An arginine on a β-strand lies in the midst of the site addressed here, with small hydrophobic side chains and a loop bearing histidine and aspartate nearby. The target is a DUF6924 domain-containing protein from Actinomycetes, possibly one domain of a longer chain, and the binder is a 112-residue nanobody. All structures and outcomes are computed, so binding is predicted throughout and never measured.

Target sequence: MDRLPEGSGAVVIRTDFTDERAWDQLRTYMDSYAPEGLLVDVRTVDDPRNQGMTTGQLRSLVPDRAEYPYLAVADSGTFASHLAARDRTLLVVDLDEEGPGEVFRAVASSLAEIDANLSLANTDFGDYVEGVGHDGVYRGLEGM

Starting nanobody: EVQLVESGGGLVQAGGSLRLSCVASGITEGLYIVAWYRQPPGNERDWVATIRGDKLNYADSVKGRFTVSRDNAKNTLYLQMNSLEPEDTATYYCWDLERGIWGQGTLVTVSS

Backbone model:
């Protein structure tokens, strides 16, 4: 089991390997997504050994010296429906050691916003958890 | 290995009721963020209801007719469907948002 990349920026970990075409489209979308002029350096972890990992197992991949405020996960929920890449959901996992271990699900089109706000501490993770839509999915202003 | 299995689907007359169950196996921590979705024949999967902790949310089309509940002692999510209409015909899926897993689905057919 390989540790996550060191450094900063968005990291998207793949845990479902059932749809390679959907993954390629999602990865390409994230490489080019720049809403409101925000560029996000999205790094992907595409390792089949991570198939089906839980959030607890994924937390164990975080390097001891890394300062990740969160992880994003492309899991079976990401690939469950035939959707355009921007509308596929990612699981967002809180990595605050003193926090309650919260998670929320967000559309890929909101990742750049989430990354900017969590990295700058403009928004607490709990604010995103409370901001999810009716179905438990955060869609941001662009997805509304 | 974590699995979700839906049951309770079947054929019902309009105006009737059904109760769906979604049983989770292979988990140690219970169900925290879970949802029901449905896929009408030939259409996309649509959101029905979500439980997140103690918060319950419903799609407008089912409010007042459907009730979602959870029994953490049994790791089971329920959907009580009352006053069923032909438009409720669909395959119903449960979804564990935190773990990213779907059930296999259970078919509900509402005849007029």
């Amino acid at each position: 089991m390989d540790r996550l990349p060191e450094g900063s920026g968005a990291v998207v970990i793949r845990t479902d390997f059932t749809d390679e075409r959907a993954w390629d489209q999602l990865r390409t979308y994230m490489d080019s997504y720049a809403p409101e002029g925000l560029l996000v350096d999205v790094r992907t972890v595409d390792d089949p050994r991570n198939q089906g990992m839980t959030t607890g197992q994924l937390r164990s991949l975080v390097p001891d010296r890394a300062e990740y405020p969160y992880l994003a996960v492309a899991d079976s929920g990401t690939f469950a429906s035939h959707l355009a890449a921007r509308d596929r959901t990612l699981l967002v996992v809180d990595l605050d050691e003193e926090g309650p271990g919260e998670v929320f699900r967000a559309v890929a089109s909101s990742l750049a916003e989430i990354d900017a706000n969590l990295s700058l501490a403009n928004t607490d993770f709990g604010d995103y958890v409370e901001g999810v839509g009716h179905d438990g999915v955060y869609r941001g202003l662009e997805g509304m | 290995e974590v699995q979700l299995v839906e049951s309770g689907g079947g054929l019902v007359q309009a105006g009737g009721s059904l109760r769906l169950s979604c049983v989770a196996s292979g988990i140690t921590e219970g169900l925290y963020i879970v949802a029901w979705y449905r896929q009408p024949p030939g259409n996309e999967r649509d959101w029905v209801a979500t439980i997140r902790g103690d918060k319950l949310n419903y799609a407008d089309s089912v409010k007042g007719r459907f009730t979602v509940s959870r029994d953490n002692a049994k790791n089971t999510l329920y959907l009580q469907m009352n006053s069923l209409e032909p438009e409720d015909t669909a395959t119903y899926y449960c979804w564990d948002l935190e773990r990213g897993i779907w059930g296999q689905g259970t078919l509900v057919t509402v005849s007029s």

Numbering runs sequentially along each chain and follows no antibody scheme. In the starting model, the binder's W47 and T50 lie against the target loop at H134–D135, and its R52 rests on target V129. Binder W95 and L97 meet target R105, while E98, G100 and W102 reach target V103, G77 and A80, respectively. All swaps are in the binder, and each trial is compared with the current lead, initially this design.

Trial 1, Y58F+L97T, ranks worse. Y58 in CDR2 has no lasting contact, whereas L97 in CDR3 makes a backbone hydrogen bond with target R105 and sits against target G136. The variant cannot be placed reliably. A shorter, polar threonine may cover this spot less well, though the swaps are not separated.

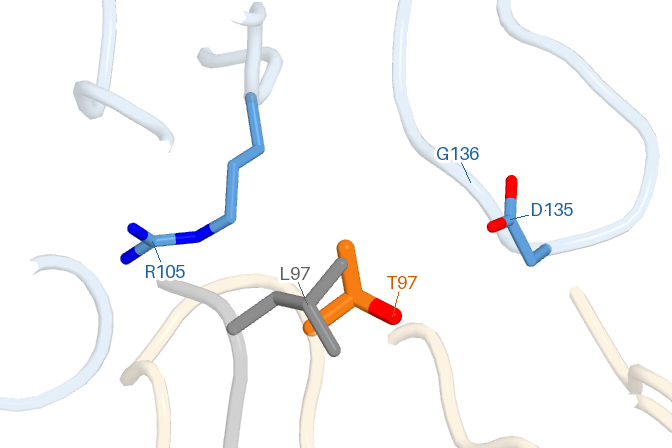
L97T near target R105, D135 and G136, with the old side chain gray, the new one orange and target residues blue. Throughout, dashed lines are the polar contacts of just the one model drawn; some don't hold up in repeat predictions, and the text doesn't count them.

With N57L+I101T, in trial 2, the modelled interaction gets weaker. Binder N57 in CDR2 only grazes target H134, and I101 in CDR3 only grazes target S76. Such marginal contacts do not explain why the variant's placement becomes uncertain.

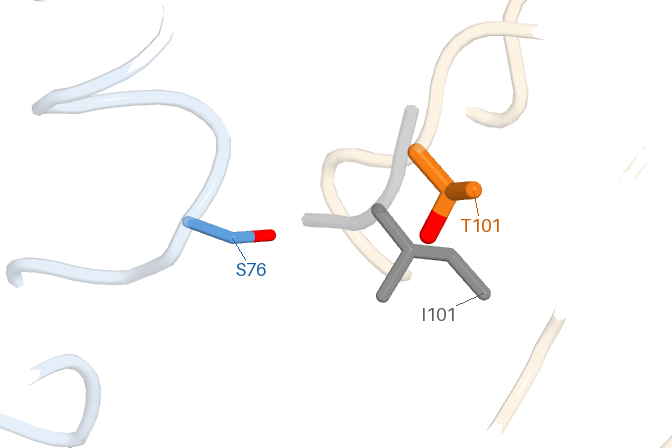
I101T beside target S76.

Trial 3 combines R52Y+L97E and ranks worse, with no dependable pose. Tyrosine replaces the flexible CDR2 arginine lying on target V129. Glutamate might seem suited to target R105, but L97 bonds to it through the backbone, and the new charge could sit uncomfortably close to target D135.

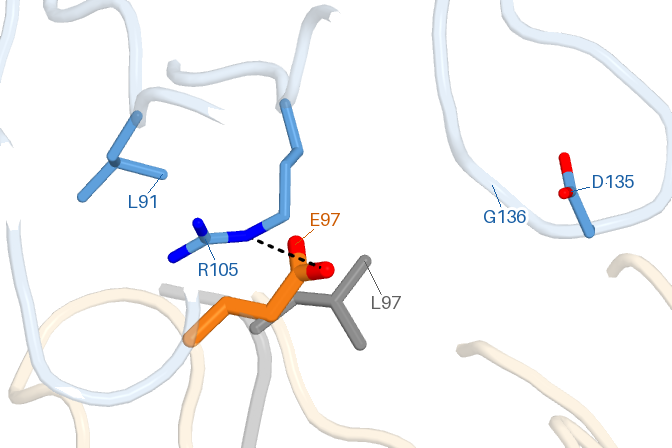
L97E among target L91, R105, D135 and G136.

In trial 4, V34M+R52W weakens the modelled interaction and leaves the binding mode unresolved. V34 in CDR1 has no stable contact with the target. Tryptophan may be too bulky for the space that R52 occupies beside target V129.

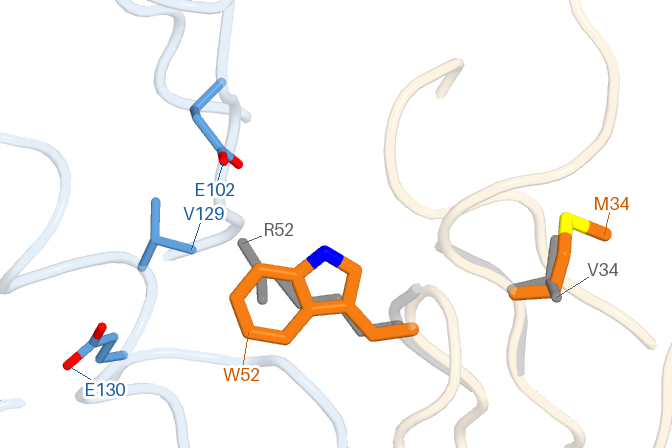
R52W+V34M laid onto the earlier design's pose, with target E102, V129 and E130.

Trial 5, V34M+R52F, ranks better and becomes the current lead. M34 still makes no steady contact, while F52 keeps the packing against target V129 and extends it to V132. Only position 52 differs from trial 4, so phenylalanine is favored over tryptophan here, presumably because the smaller ring fits the valines. Whether M34 contributes to the gain is unresolved.

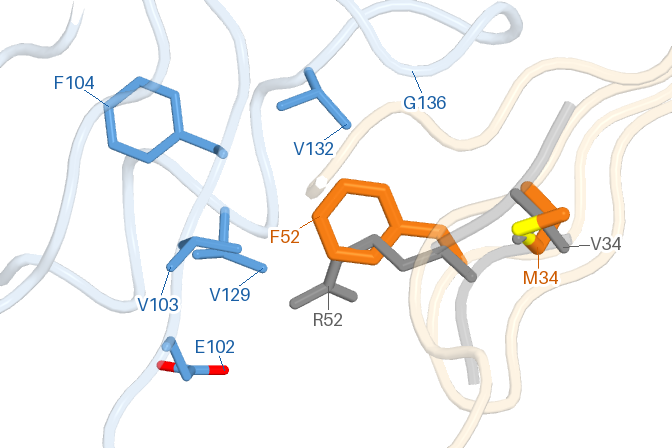
R52F+V34M with target E102, V103, F104, V129, V132 and G136.

For K55T+E98F, trial 6, the modelled interaction is much weaker, and no reliable pose emerges. In the current lead, K55 of CDR2 forms a salt bridge with target E130, which neutral threonine cannot reproduce. E98 of CDR3 lies against target V103, where a rigid ring may fit poorly despite being hydrophobic.

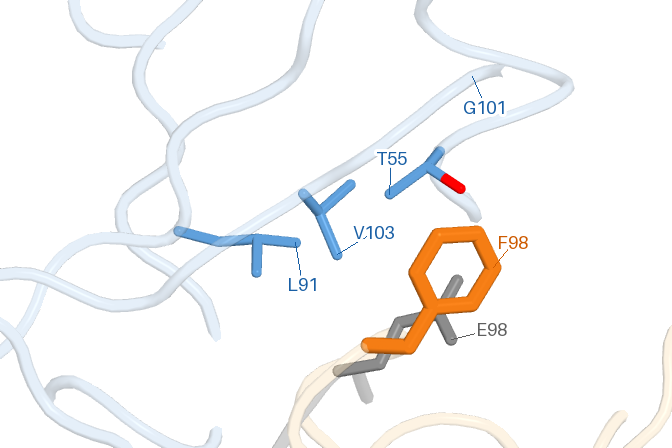
E98F near target T55, L91, G101 and V103.

Trial 7, N57D+G100H, ranks far worse and cannot be positioned with confidence. Binder N57 rests on target H134, and aspartate would bring negative charge toward neighboring D135. G100 in CDR3 forms a backbone-to-backbone hydrogen bond with target G77, a close approach that may leave no room for a side chain.

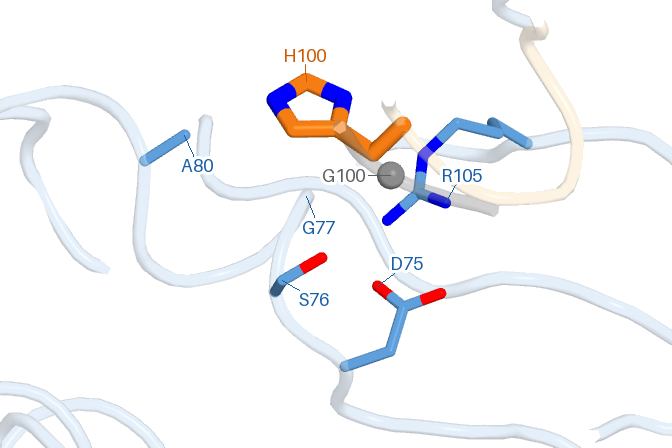
G100H with target D75, S76, G77, A80 and R105.

F52I+L97I, in trial 8, greatly weakens the modelled interaction, leaving the pose uncertain. Both positions stay hydrophobic, so shape is the likelier issue. Isoleucine lacks the flat ring that covers target V129 and V132, and at position 97 its branch next to the backbone could disturb the hydrogen bond with target R105.

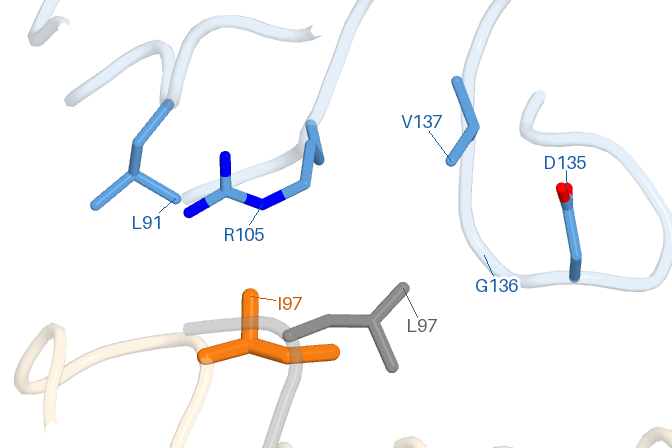
L97I among target L91, R105, D135, G136 and V137.

Trial 9, F52Y+L97I, also ranks far worse and lacks a credible pose. Tyrosine retains the ring but adds a hydroxyl near the two target valines. Because L97I is shared with trial 8, it could account for both results, although neither swap at position 52 is cleared.

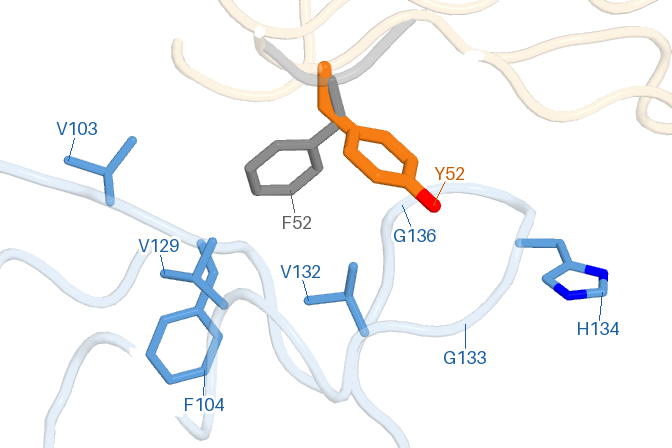
F52Y laid onto the earlier design's pose, with target V103, F104, V129, V132, G133, H134 and G136.

The modelled interaction becomes far weaker with K55R+G100S in trial 10, and the binder's placement is unclear. Arginine preserves the charge facing target E130, though with different geometry. Serine is small, yet even it may crowd the backbone pairing with target G77 or restrict a conformation open to glycine.

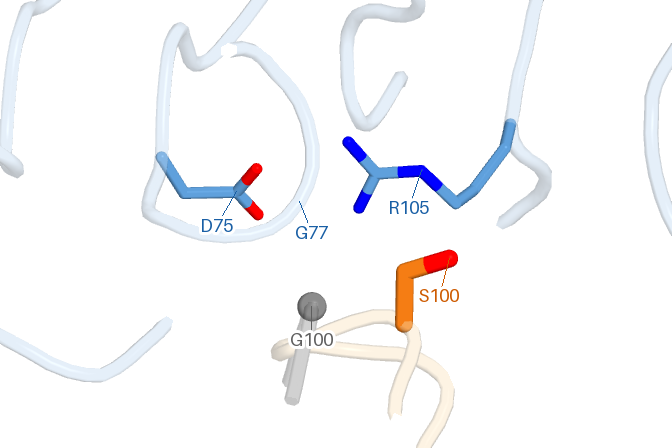
G100S beside target D75, G77 and R105.

Trial 11 pairs T50N+G100S and ranks far worse, again without a trustworthy pose. T50 in CDR2 hydrogen-bonds to the backbone of target H134 and D135 and nestles against D135. Asparagine would move the polar group outward, but the repeated loss of G100 is an equally plausible cause.

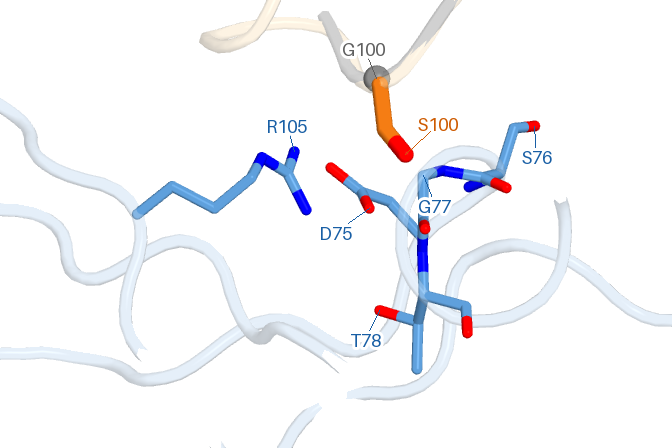
G100S laid onto the earlier design's pose, with target D75, S76, G77, T78 and R105.

E98V+G100Y, trial 12, makes the modelled interaction much weaker and yields no settled pose. Valine shortens the side chain that reaches target V103, while tyrosine adds a large ring where the binder's backbone meets target G77. The result fits a need for glycine there without isolating it.

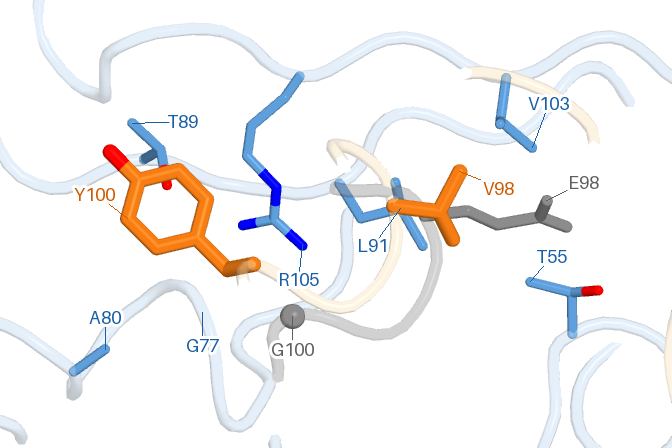
G100Y+E98V with target T55, G77, A80, T89, L91, V103 and R105.

Trial 13, F52R+I101T, ranks far better and is carried forward, with M34, as the current lead. The restored R52 gives up target V132 but still lies on V129, and now forms a salt bridge with target E102 and a hydrogen bond to the backbone of target V103. Binder Y32 in CDR1 gains a hydrogen bond to E102 as well. T101 merely brushes target S76, where I101 had no steady contact in the previous lead.

The starting design had R52 without these polar bonds, so M34, T101 or both may help it settle into place. I101T also appeared in the lower-ranked trial 2, which suggests that its effect depends on the accompanying residues.

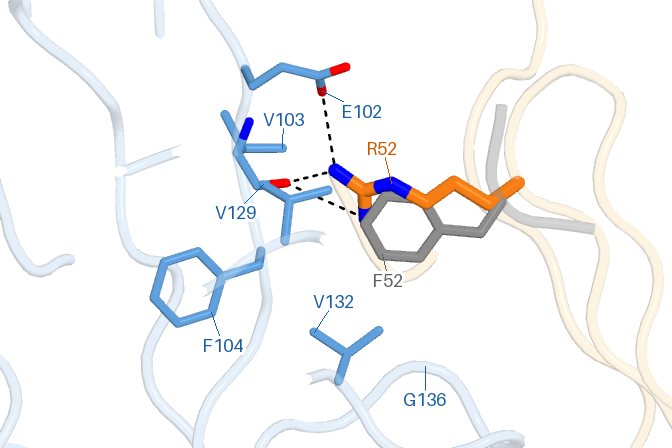
F52R with target E102, V103, F104, V129, V132 and G136.

With R52Y+E98R, trial 14 ranks far worse and has no well-defined pose. Tyrosine cannot sustain the salt bridge to target E102 and probably forfeits the bond to the V103 backbone. Arginine at position 98 reverses the charge of the side chain lying on target V103, possibly too near target R105.

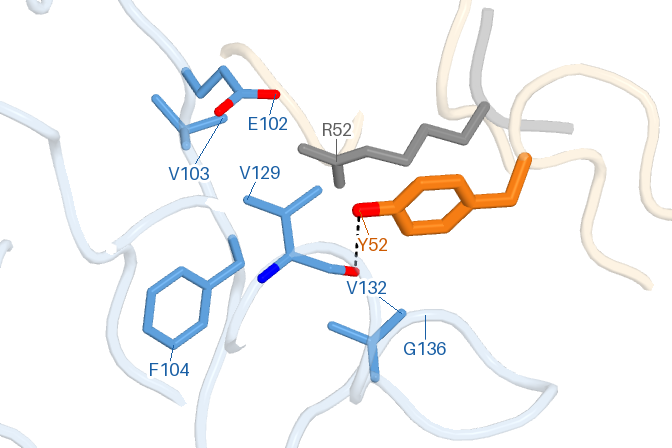
R52Y with target E102, V103, F104, V129, V132 and G136.

In trial 15, L97Y+G100Y leaves the modelled interaction far weaker and the pose undetermined. The two large rings replace CDR3 residues that use their backbones to bond with target R105 and G77. Crowding at either point could push the loop away.

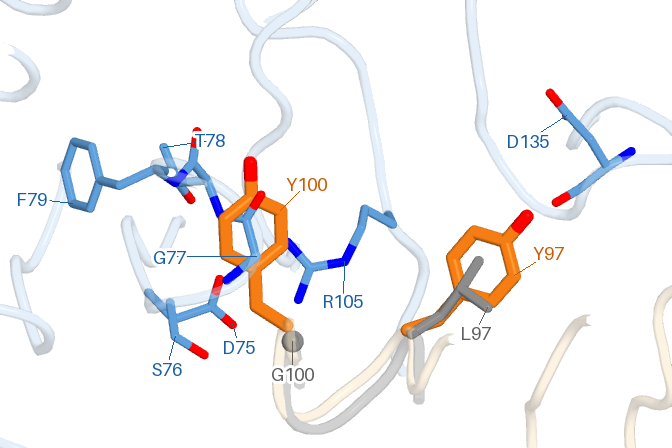
G100Y+L97Y laid onto the earlier design's pose, with target D75, S76, G77, T78, F79, R105 and D135.

Trial 16, M34L+D54E, ranks far worse. Neither position, in CDR1 and CDR2 respectively, contacts the target steadily before or after. Even so, target E102 loses both its hydrogen bond with binder Y32 and its salt bridge with binder R52. One or both of these conservative swaps probably shifts the loops that present those side chains.

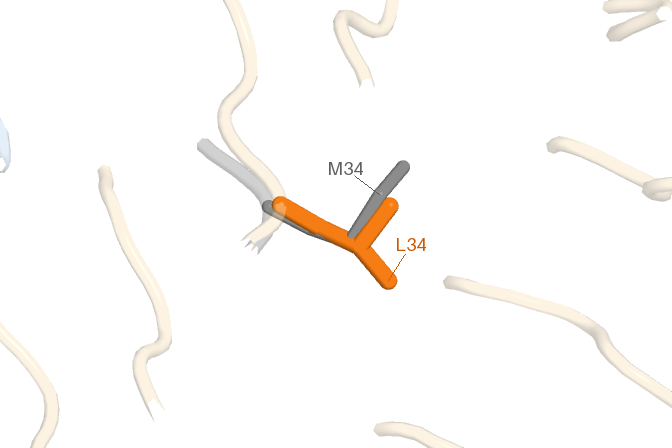
M34L, with no target residue close enough to be drawn.

The best design overall is that of trial 13. It differs from the start only by V34M+I101T, ranks far better, and has a confidently predicted interface.

Final nanobody: EVQLVESGGGLVQAGGSLRLSCVASGITEGLYIMAWYRQPPGNERDWVATIRGDKLNYADSVKGRFTVSRDNAKNTLYLQMNSLEPEDTATYYCWDLERGTWGQGTLVTVSS

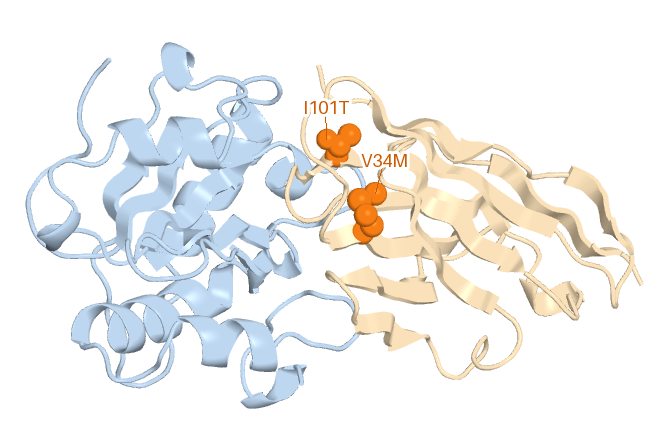
The final complex, with the target pale blue, the binder pale orange and side chains that differ from the start as orange spheres.

The predictions favor a binder that engages the target's acidic residues with well-placed partners: R52 and Y32 for target E102, and K55 for target E130. Phenylalanine at binder position 52 can use the target's valine patch, but the best model has arginine, which combines packing with polar bonds. The target's H134–D135 loop is met by the binder's aromatic W47, small hydroxyl-bearing T50 and neutral N57. Binder W95 covers target R105 and V137, E98 lies along target V103, and framework R45 and W102 flank target H82.

In CDR3, the models favor leucine at 97 and glycine at 100, whose backbones bond to target R105 and G77. Every variant replacing either ranks worse, although each carries a second swap. With that caveat, the predictions argue against any side chain at 100, a reshaped one at 97, tryptophan or tyrosine at 52, and loss of the charge at 55. They also favor keeping M34, D54 and T101, since residues that hardly reach the target appear to influence how the contacting ones are presented.